Fitting a nanobody to an EVE domain

How can one binder grip both a stretch of strands and a glycine-containing loop? This site on an EVE domain-containing protein from Actinoplanes mixes nonpolar side chains, charged groups and exposed backbone, so a nanobody must cover greasy surface while finding partners for the polar atoms it buries.

Target sequence: MAHWLFQHNPARGHCGDGDWTIRRYRDRIAAGDEVALWHSGPAGGVVAMGAIVSDPHEIPGGTAVGLRFDRWHGISRAELRFDTRFRDALILRMPAGGNPFPLEPGHWRALAERL

Starting nanobody: QVQLVESGGGLVQAGGSLRLSCAASGRTSSVPLMGWFRQAQGKEREFVATISRAFGTTYYTNSVKGRFTISRDDATNTVYLQMNSLKPEDTAIYYCAATRNYPSENPDEAKLYDYWGQGTQVTVSS

Predicted structure:
């Protein structure tokens, strides 16, 4: 079971359950993996957690996976930036990388323990 | 999947206060936003206020800013609307509403909301 983070800019429209395009990791991401939703911006951070509900598949916009967000709960960027288990996560170091961002088990534990 | 029940409406004199409650049940943790709309006699339903589950971010329609305060109690899955300095033009049926998806930064359109309560009447006399 792998863990992923998807970034969304809330200023560019709403987001939620459904197909989300991926630019990387189509050979690793799969149904049954776990996901966190990250809102970009100064008041951002993790806003939800859930699951990947489909394997990669093609849609008009490219390769996508289905996401389902089961719990909406906020964990701020400010808090996570200073957490020794999370501060090296790619979303903090290289936010321009495009979806999805892989999470290491330590990153995921930092999120899950705050629920 | 989510049920919403409003309470706290009633008759109040202009300048008075009321507190509305919206008790949510069902899969409430899967709801990113809850809020209030209102509908005056003969008018379309209009946005009042919303609060996010993740960070408690609030948004208000201009006519209620400074007078109304939306808040949330996660332990009881209840959203409140504290309405102060009430005016006759605040008279309406007030509806609790909730989204299935996180809307854009401007969450003021009724079509974005998937779950609705039955409404509670607020009447403000002059």
């Amino acid at each position: 079971m792998a863990h992923w983070l998807f970034q969304h800019n809330p200023a560019r429209g709403h987001c939620g359950d459904g197909d989300w395009t991926i630019r990387r990791y189509r050979d690793r991401i799969a149904a049954g993996d776990e996901v966190a939703l990250w809102h970009s911006g100064p008041a951002g951070g993790v806003v939800a957690m859930g699951a990947i509900v489909s394997d990669p598949h093609e849609i008009p916009g490219g390769t996508a996976v289905g996401l389902r967000f089961d719990r909406w709960h906020g964990i701020s960027r400010a808090e996570l930036r200073f957490d020794t288990r999370f501060r090296d996560a790619l979303i903090l170091r290289m936010p321009a990388g495009g979806n999805p961002f892989p999470l290491e088990p330590g990153h995921w534990r930092a999120l899950a323990e705050r629920l | 999947q989510v049920q919403l029940v409003e309470s706290g409406g009633g008759l109040v004199q202009a300048g008075g206060s009321l507190r509305l409650s919206c008790a949510a049940s069902g899969r409430t943790s899967s709801v990113p936003l809850m809020g209030w709309f209102r509908q005056a006699q003969g008018k379309e339903r209009e946005f009042v206020a919303t609060i996010s589950r993740a960070f408690g971010t609030t948004y208000y329609t201009n006519s209620v800013k400074g007078r109304f305060t939306i808040s949330r109690d996660d332990a009881t899955n209840t959203v409140y609307l504290q309405m102060n300095s009430l005016k006759p033009e605040d008279t309406a049926i007030y509806y609790c509403a909730a989204t299935r998806n996180y809307p854009s930064e401007n969450p003021d359109e009724a079509k974005l909301y998937d779950y609705w309560g039955q409404g509670t009447q607020v009447t403000v006399s002059s």

All structures and binding outcomes here are computer predictions, with none measured in an experiment. Residues are numbered sequentially along each chain, without an antibody numbering scheme.

At the start, the binder's first recognition loop, CDR1, lies along target Asp70, Arg71 and Trp72. CDR2 covers target Val47 and Gly74 through Ser76, while CDR3 meets the target loop around Cys15. Each mutant is made from and compared with the baseline, the best design so far. Replacements always refer to the binder.

Q: What does Ser30Ala + Phe55Ala do?

A: Predicted affinity decreases sharply, and no reliable complex emerges. Binder Ser30 had a hydrogen bond involving backbone with target Trp72, while binder Phe55 covered target Gly44, Val47 and Gly74 through Ser76. Alanine probably leaves that patch bare, though the two replacements cannot be judged separately.

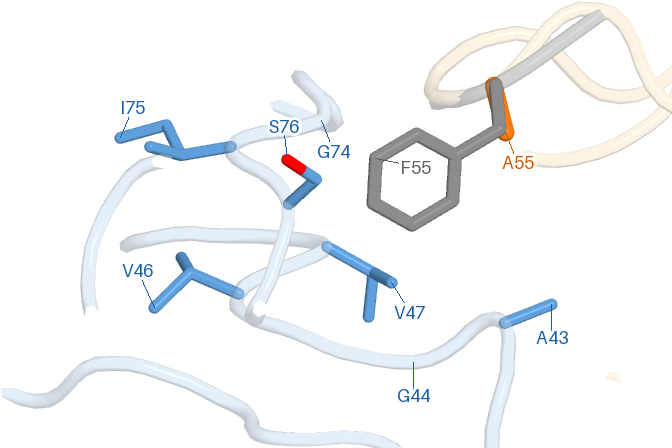
Phe55Ala on the baseline pose near target Val47 and Ile75, with the old side chain gray, the new one orange and target residues blue. Dashes in these pictures mark polar contacts in a single prediction; some don't hold up in repeat predictions, and the text doesn't count them.

Q: How does Ser29Thr + Leu112Glu fare?

A: The modelled interface improves, and both replacements enter the baseline. In CDR1, Thr29 keeps the backbone hydrogen bond to target Trp72 but loses contact with Arg71. CDR3 position 112 has no consistent partner before or after. Binder Tyr102 and Ser104 gain packing against target Cys15 and His14, respectively, while binder Ser30 loses its hydrogen bond and Arg100 its salt bridge to target Asp17. This mixed exchange does not clearly explain the gain.

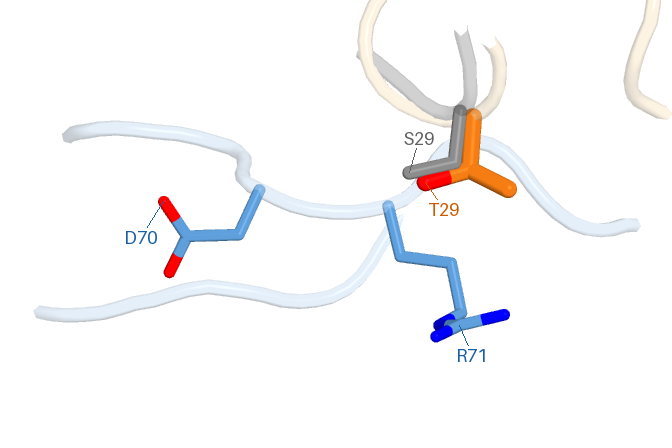
Ser29Thr beside target Asp70 and Arg71.

Q: What follows from Ala54Tyr + Tyr102Glu?

A: The pair is predicted to impair binding severely, leaving the binder's placement uncertain. Binder Ala54 sat against target Val47 and bonded to the Gly74 backbone; binder Tyr102 touched target Cys15, His39 and Trp72. Crowding at the first position or burying charge at the second could be responsible.

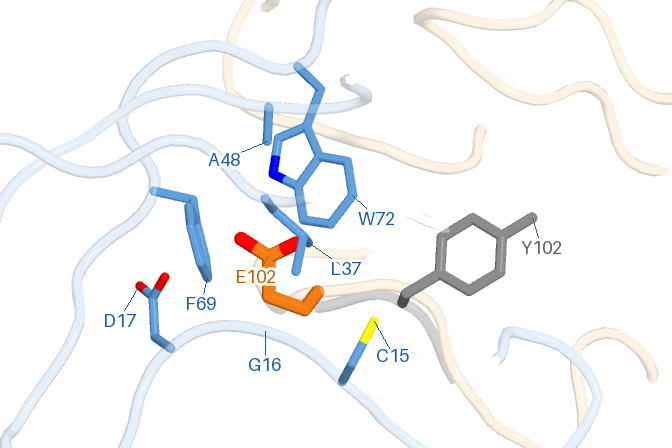
Tyr102Glu on the baseline pose near target Cys15, Asp17 and Trp72.

Q: What about Phe55Tyr + Ser104Arg?

A: This is expected to hurt greatly, and no dependable pose is found. Tyrosine adds a hydroxyl to the ring lying on the target's Val47 patch, while arginine replaces a small residue beside target Gly13 and His14. Either addition may lack room.

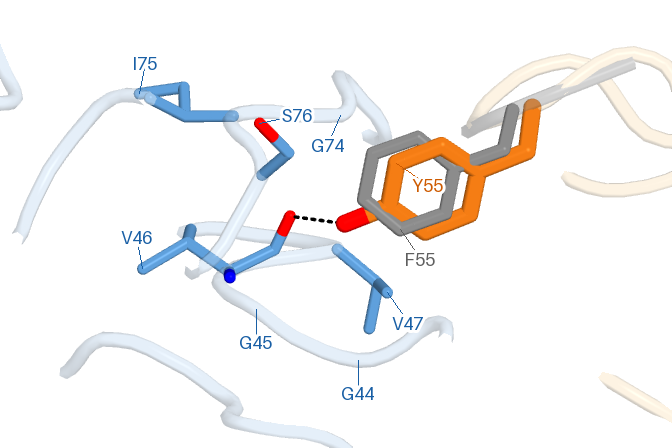
Phe55Tyr near target Gly44, Val47 and Ile75.

Q: How does Ser30Ala + Phe55Ser compare?

A: The modelled interface deteriorates drastically, with no trustworthy arrangement. Binder Ser30 only grazes target Asp70 and Trp72 in this baseline, so suspicion falls on losing the Phe55 ring, whose broad surface a small polar serine cannot supply.

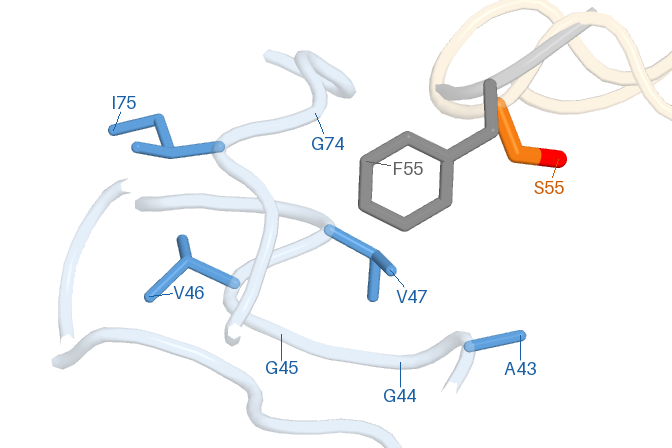
Phe55Ser on the baseline pose near target Gly44, Val47 and Gly74.

Q: And Phe55Ser + Ser104Thr?

A: Predicted affinity again decreases steeply, without a credible pose. Threonine adds a branch where binder Ser104 met target Gly13 and His14. The recurrence of Phe55Ser points toward the missing ring, but both replacements could contribute.

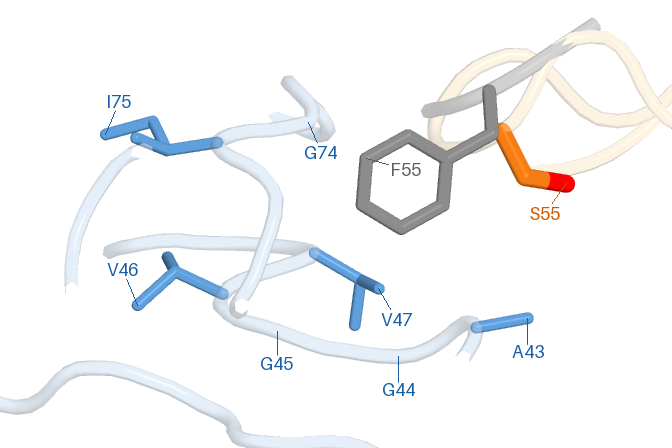
Phe55Ser on the baseline pose beside target Gly45, Val47 and Ile75.

Q: What happens with Arg27Tyr + Asn101Asp?

A: It is predicted to weaken binding greatly, and the complex is unresolved. In CDR1, Arg27 only brushed target Asp70. In CDR3, Asn101 rested against target His14 and Gly16 and hydrogen-bonded to the Asp17 backbone. Aspartate lacks the amide donor and may repel that acidic target residue, although its effect is not isolated.

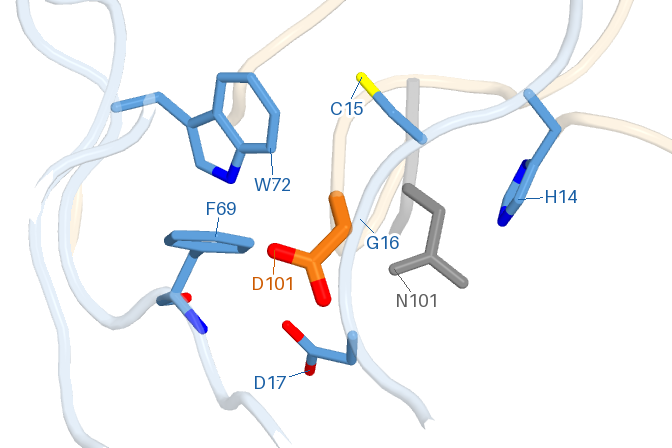
Asn101Asp on the baseline pose near target His14, Gly16 and Asp17.

Q: What does Asn101Gly do alone?

A: It is expected to hurt badly, and yields no reliable pose. Glycine removes the side chain that engaged the target loop and makes the binder backbone more flexible. Both effects plausibly loosen CDR3's hold.

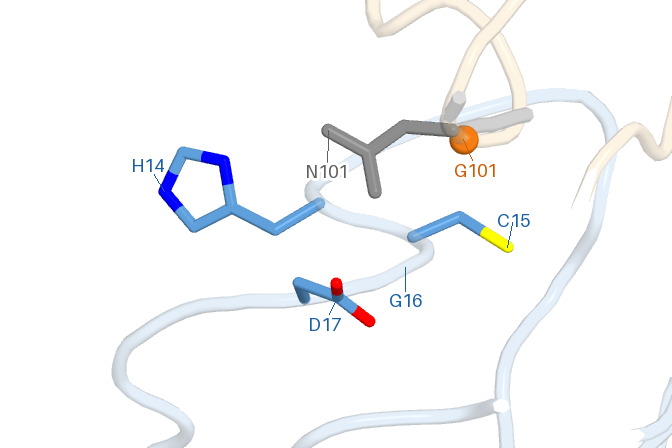
Asn101Gly beside target His14 through Asp17.

Q: How does Thr29Tyr + Asn101Arg fare?

A: Predicted affinity decreases. Binder Tyr29 keeps the backbone bond to target Trp72 and adds packing against Arg71. Binder Arg101, however, merely skims target Cys15 and Gly16, giving up asparagine's contacts. That loss may outweigh the added packing in this particular combination.

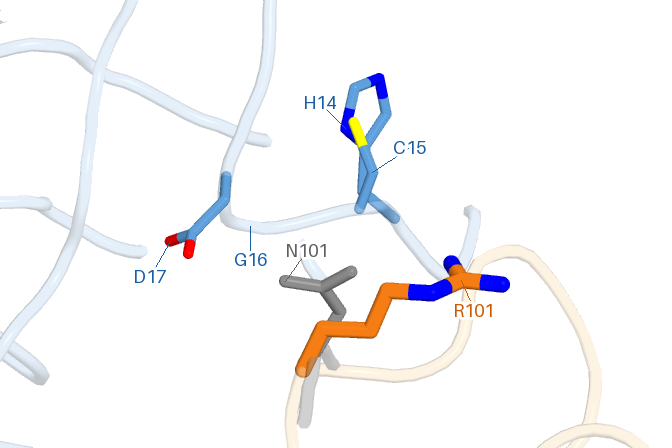
Asn101Arg near target Cys15, Gly16 and Asp17.

Q: What is the effect of Pro32Trp?

A: The modelled interface deteriorates severely, and the binder cannot be placed with confidence. Pro32 in CDR1 lay against target Trp72. Its compact ring restrains the backbone, so tryptophan may both disturb the loop and overfill the space.

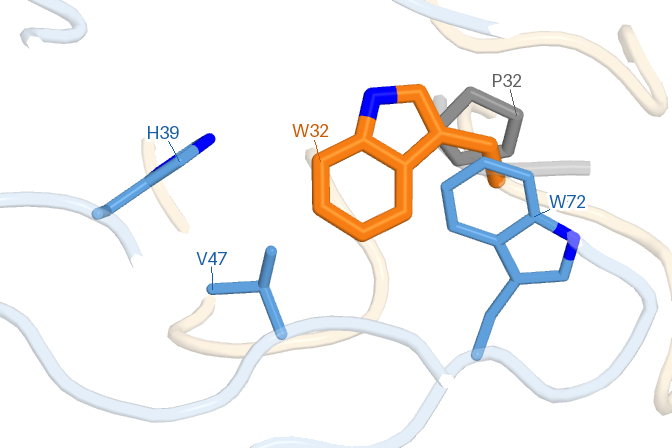
Pro32Trp near target His39, Val47 and Trp72.

Q: What is the effect of Pro107Gln?

A: It is predicted to strengthen binding and joins the baseline. Neither residue at this CDR3 position makes lasting target contact. Nearby, binder Ser104 trades packing against target His14 for hydrogen bonds to the Pro10 and Gly13 backbones, and binder Glu105 also bonds to target Gly13. The benefit seems indirect, perhaps because removing proline lets CDR3 settle differently.

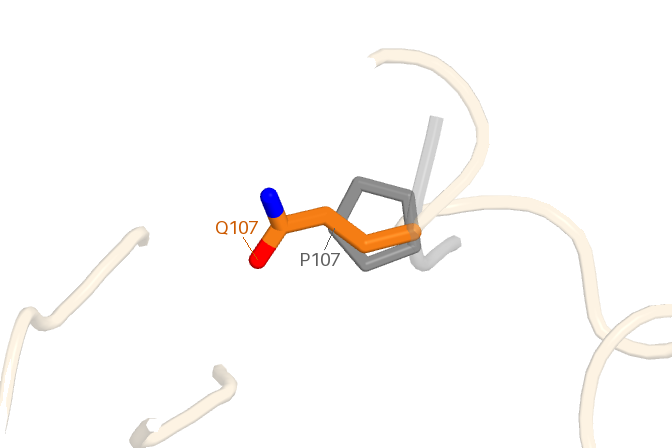
Pro107Gln, with no target residue near enough to draw.

Q: What about Arg53Val + Phe55Leu?

A: Predicted affinity decreases markedly. In CDR2, Leu55 reaches the same target residues as phenylalanine, but Val53 loses arginine's contact with target Trp72. The binder repositions, making new contacts with target Pro10 and His14 while losing backbone bonds from its Thr29 and Ala54 to target Trp72 and Gly74. Either replacement could cause the move.

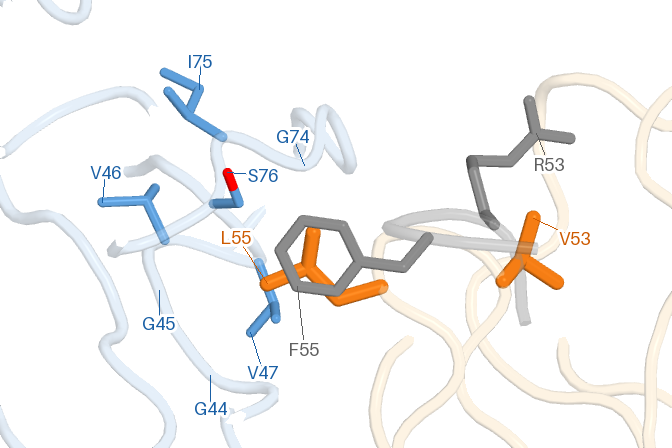
Arg53Val + Phe55Leu with target Val47, Gly74 and Ile75.

Q: What does Asn101Arg + Ser104Gly do?

A: The pair is expected to help, and both are carried forward. Binder Arg101 now lies against target His14 and hydrogen-bonds to it, while Gly104 gives up serine's bonds and only brushes the target loop. Glycine may let arginine find this fit, but the earlier Arg101 mutant also differed at positions 29 and 107, so credit remains uncertain.

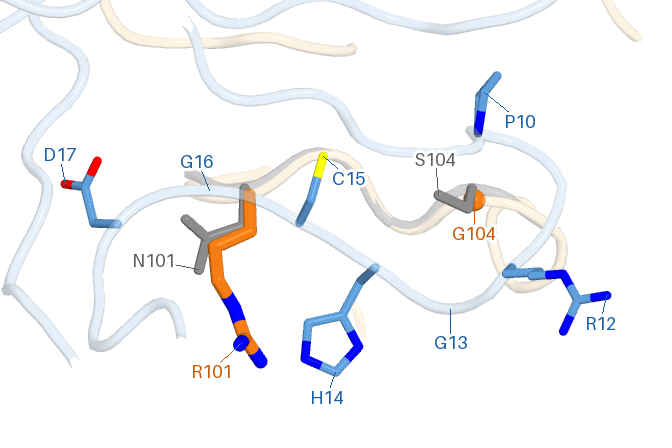
Asn101Arg + Ser104Gly near target Pro10, Gly13 and His14.

Q: How does Ala54Gln + Glu112Lys compare?

A: It is predicted to impair binding heavily, with no convincing pose. Glutamine may crowd the close approach of binder Ala54 to target Val47 and Gly74, as tyrosine may have. The charge reversal at binder position 112, which lightly touched target His14, could also matter.

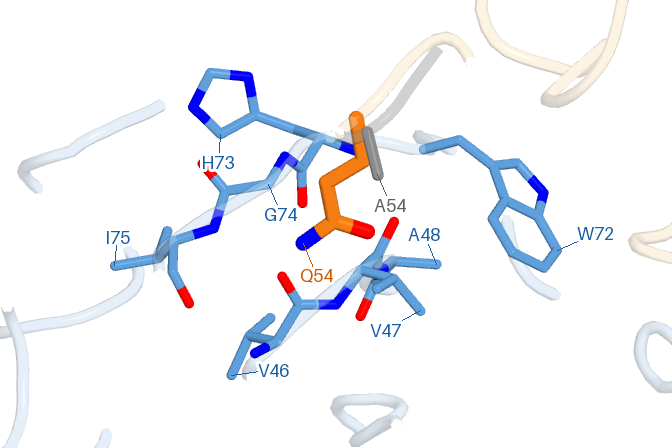
Ala54Gln on the baseline pose near target Val47, Trp72 and Gly74.

Q: What happens with Phe55Trp?

A: The modelled interface deteriorates greatly. Binder Trp55 still meets target Val47 and Gly74 through Ser76 but loses Gly44. Being aromatic is apparently not enough: this patch seems to suit phenylalanine's particular size and shape.

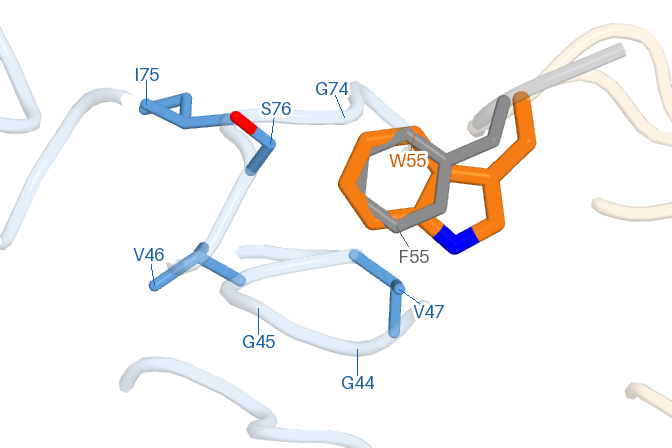
Phe55Trp beside target Gly44, Val47 and Ser76.

Q: And Val31Trp?

A: Predicted affinity decreases sharply, and no reliable complex forms in the model. Val31 in CDR1 scarcely reached target Trp72, so lost contact explains little. The large indole might distort the binder loop.

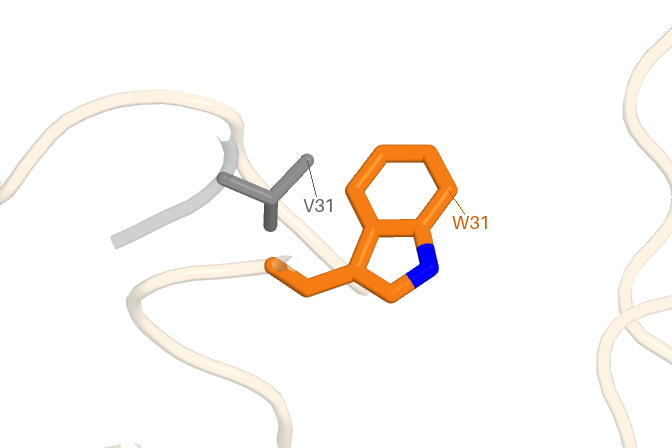
Val31Trp, with no target residue within drawing range.

Q: What follows from Ser30Leu + Tyr102Trp?

A: This mutant is predicted to improve binding and becomes the baseline. Binder Leu30 rests against target Asp70. Binder Trp102 retains the backbone bond to target Cys15 and contact with His39 and Trp72, adding packing against Pro10 and Cys15 and a hydrogen bond to the Pro10 backbone. Binder Arg100 regains its salt bridge, while Ala54 loses its backbone bond. The indole's breadth and NH donor plausibly suit this spot, though Leu30 may share the credit.

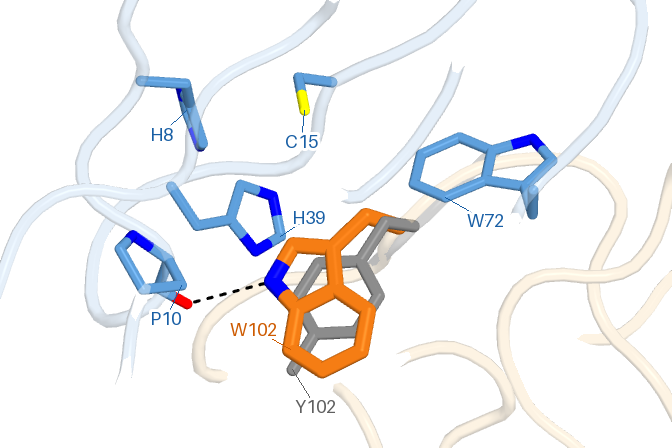
Tyr102Trp among target Pro10, Cys15, His39 and Trp72.

Q: What does Gly104Thr do?

A: It is predicted to weaken binding drastically, leaving no dependable pose. Binder Gly104 lay lightly along target Pro10 and Arg12 through His14. Serine was accommodated here earlier, so threonine's branch may crowd the loop, or the present CDR3 shape may need glycine's flexibility.

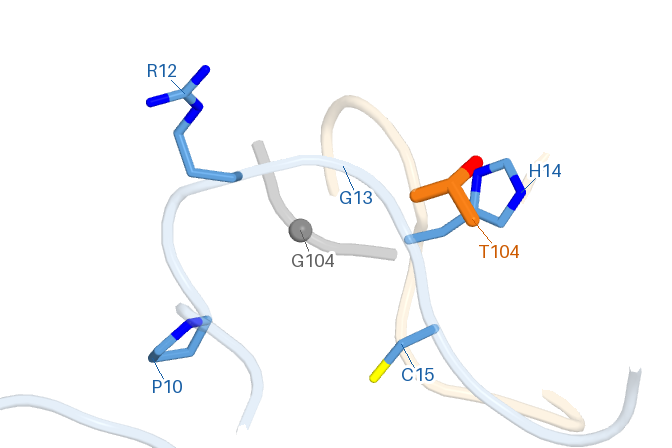
Gly104Thr on the baseline pose near target Pro10, Gly13 and His14.

The best design carries Ser29Thr + Ser30Leu + Asn101Arg + Tyr102Trp + Ser104Gly + Pro107Gln + Leu112Glu. Its interface is confidently modelled, and its predicted binding is far better than the start's.

Final nanobody: QVQLVESGGGLVQAGGSLRLSCAASGRTTLVPLMGWFRQAQGKEREFVATISRAFGTTYYTNSVKGRFTISRDDATNTVYLQMNSLKPEDTAIYYCAATRRWPGENQDEAKEYDYWGQGTQVTVSS

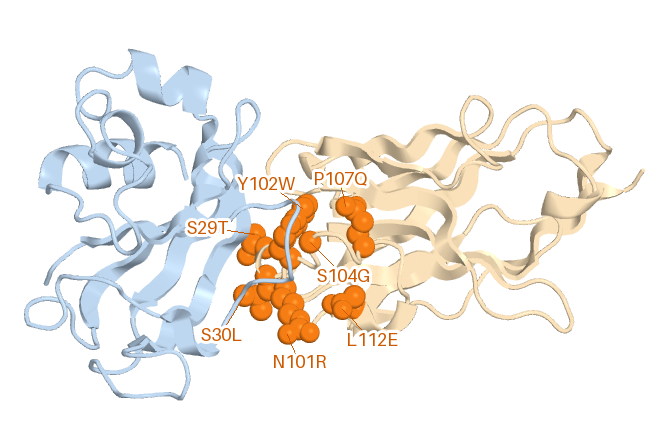
The final complex, with the target pale blue, the binder pale orange and side chains that differ from the start as orange spheres.

The predictions favor two aromatic anchors on the binder: phenylalanine at 55 on the target's Val47 patch, and tryptophan at 102 among target Pro10, Cys15, His39 and Trp72. Binder Thr29, Pro32 and Arg53 gather around target Trp72, with Leu30 against target Asp70 and a small Ala54 beside target Val47.

Along the target loop, they favor a hydrogen-bond donor at binder position 101, best as arginine paired with Gly104, and glutamine over proline at 107. Binder Arg100 pairs with target Asp17, and binder Glu105 bonds to the target Gly13 backbone. They disfavor replacing binder Phe55, tryptophan at 31 or 32, glycine at 101 and threonine at 104. Bulk at 54 and acidic side chains at 101 or 102 also look risky, though that evidence comes only from paired replacements.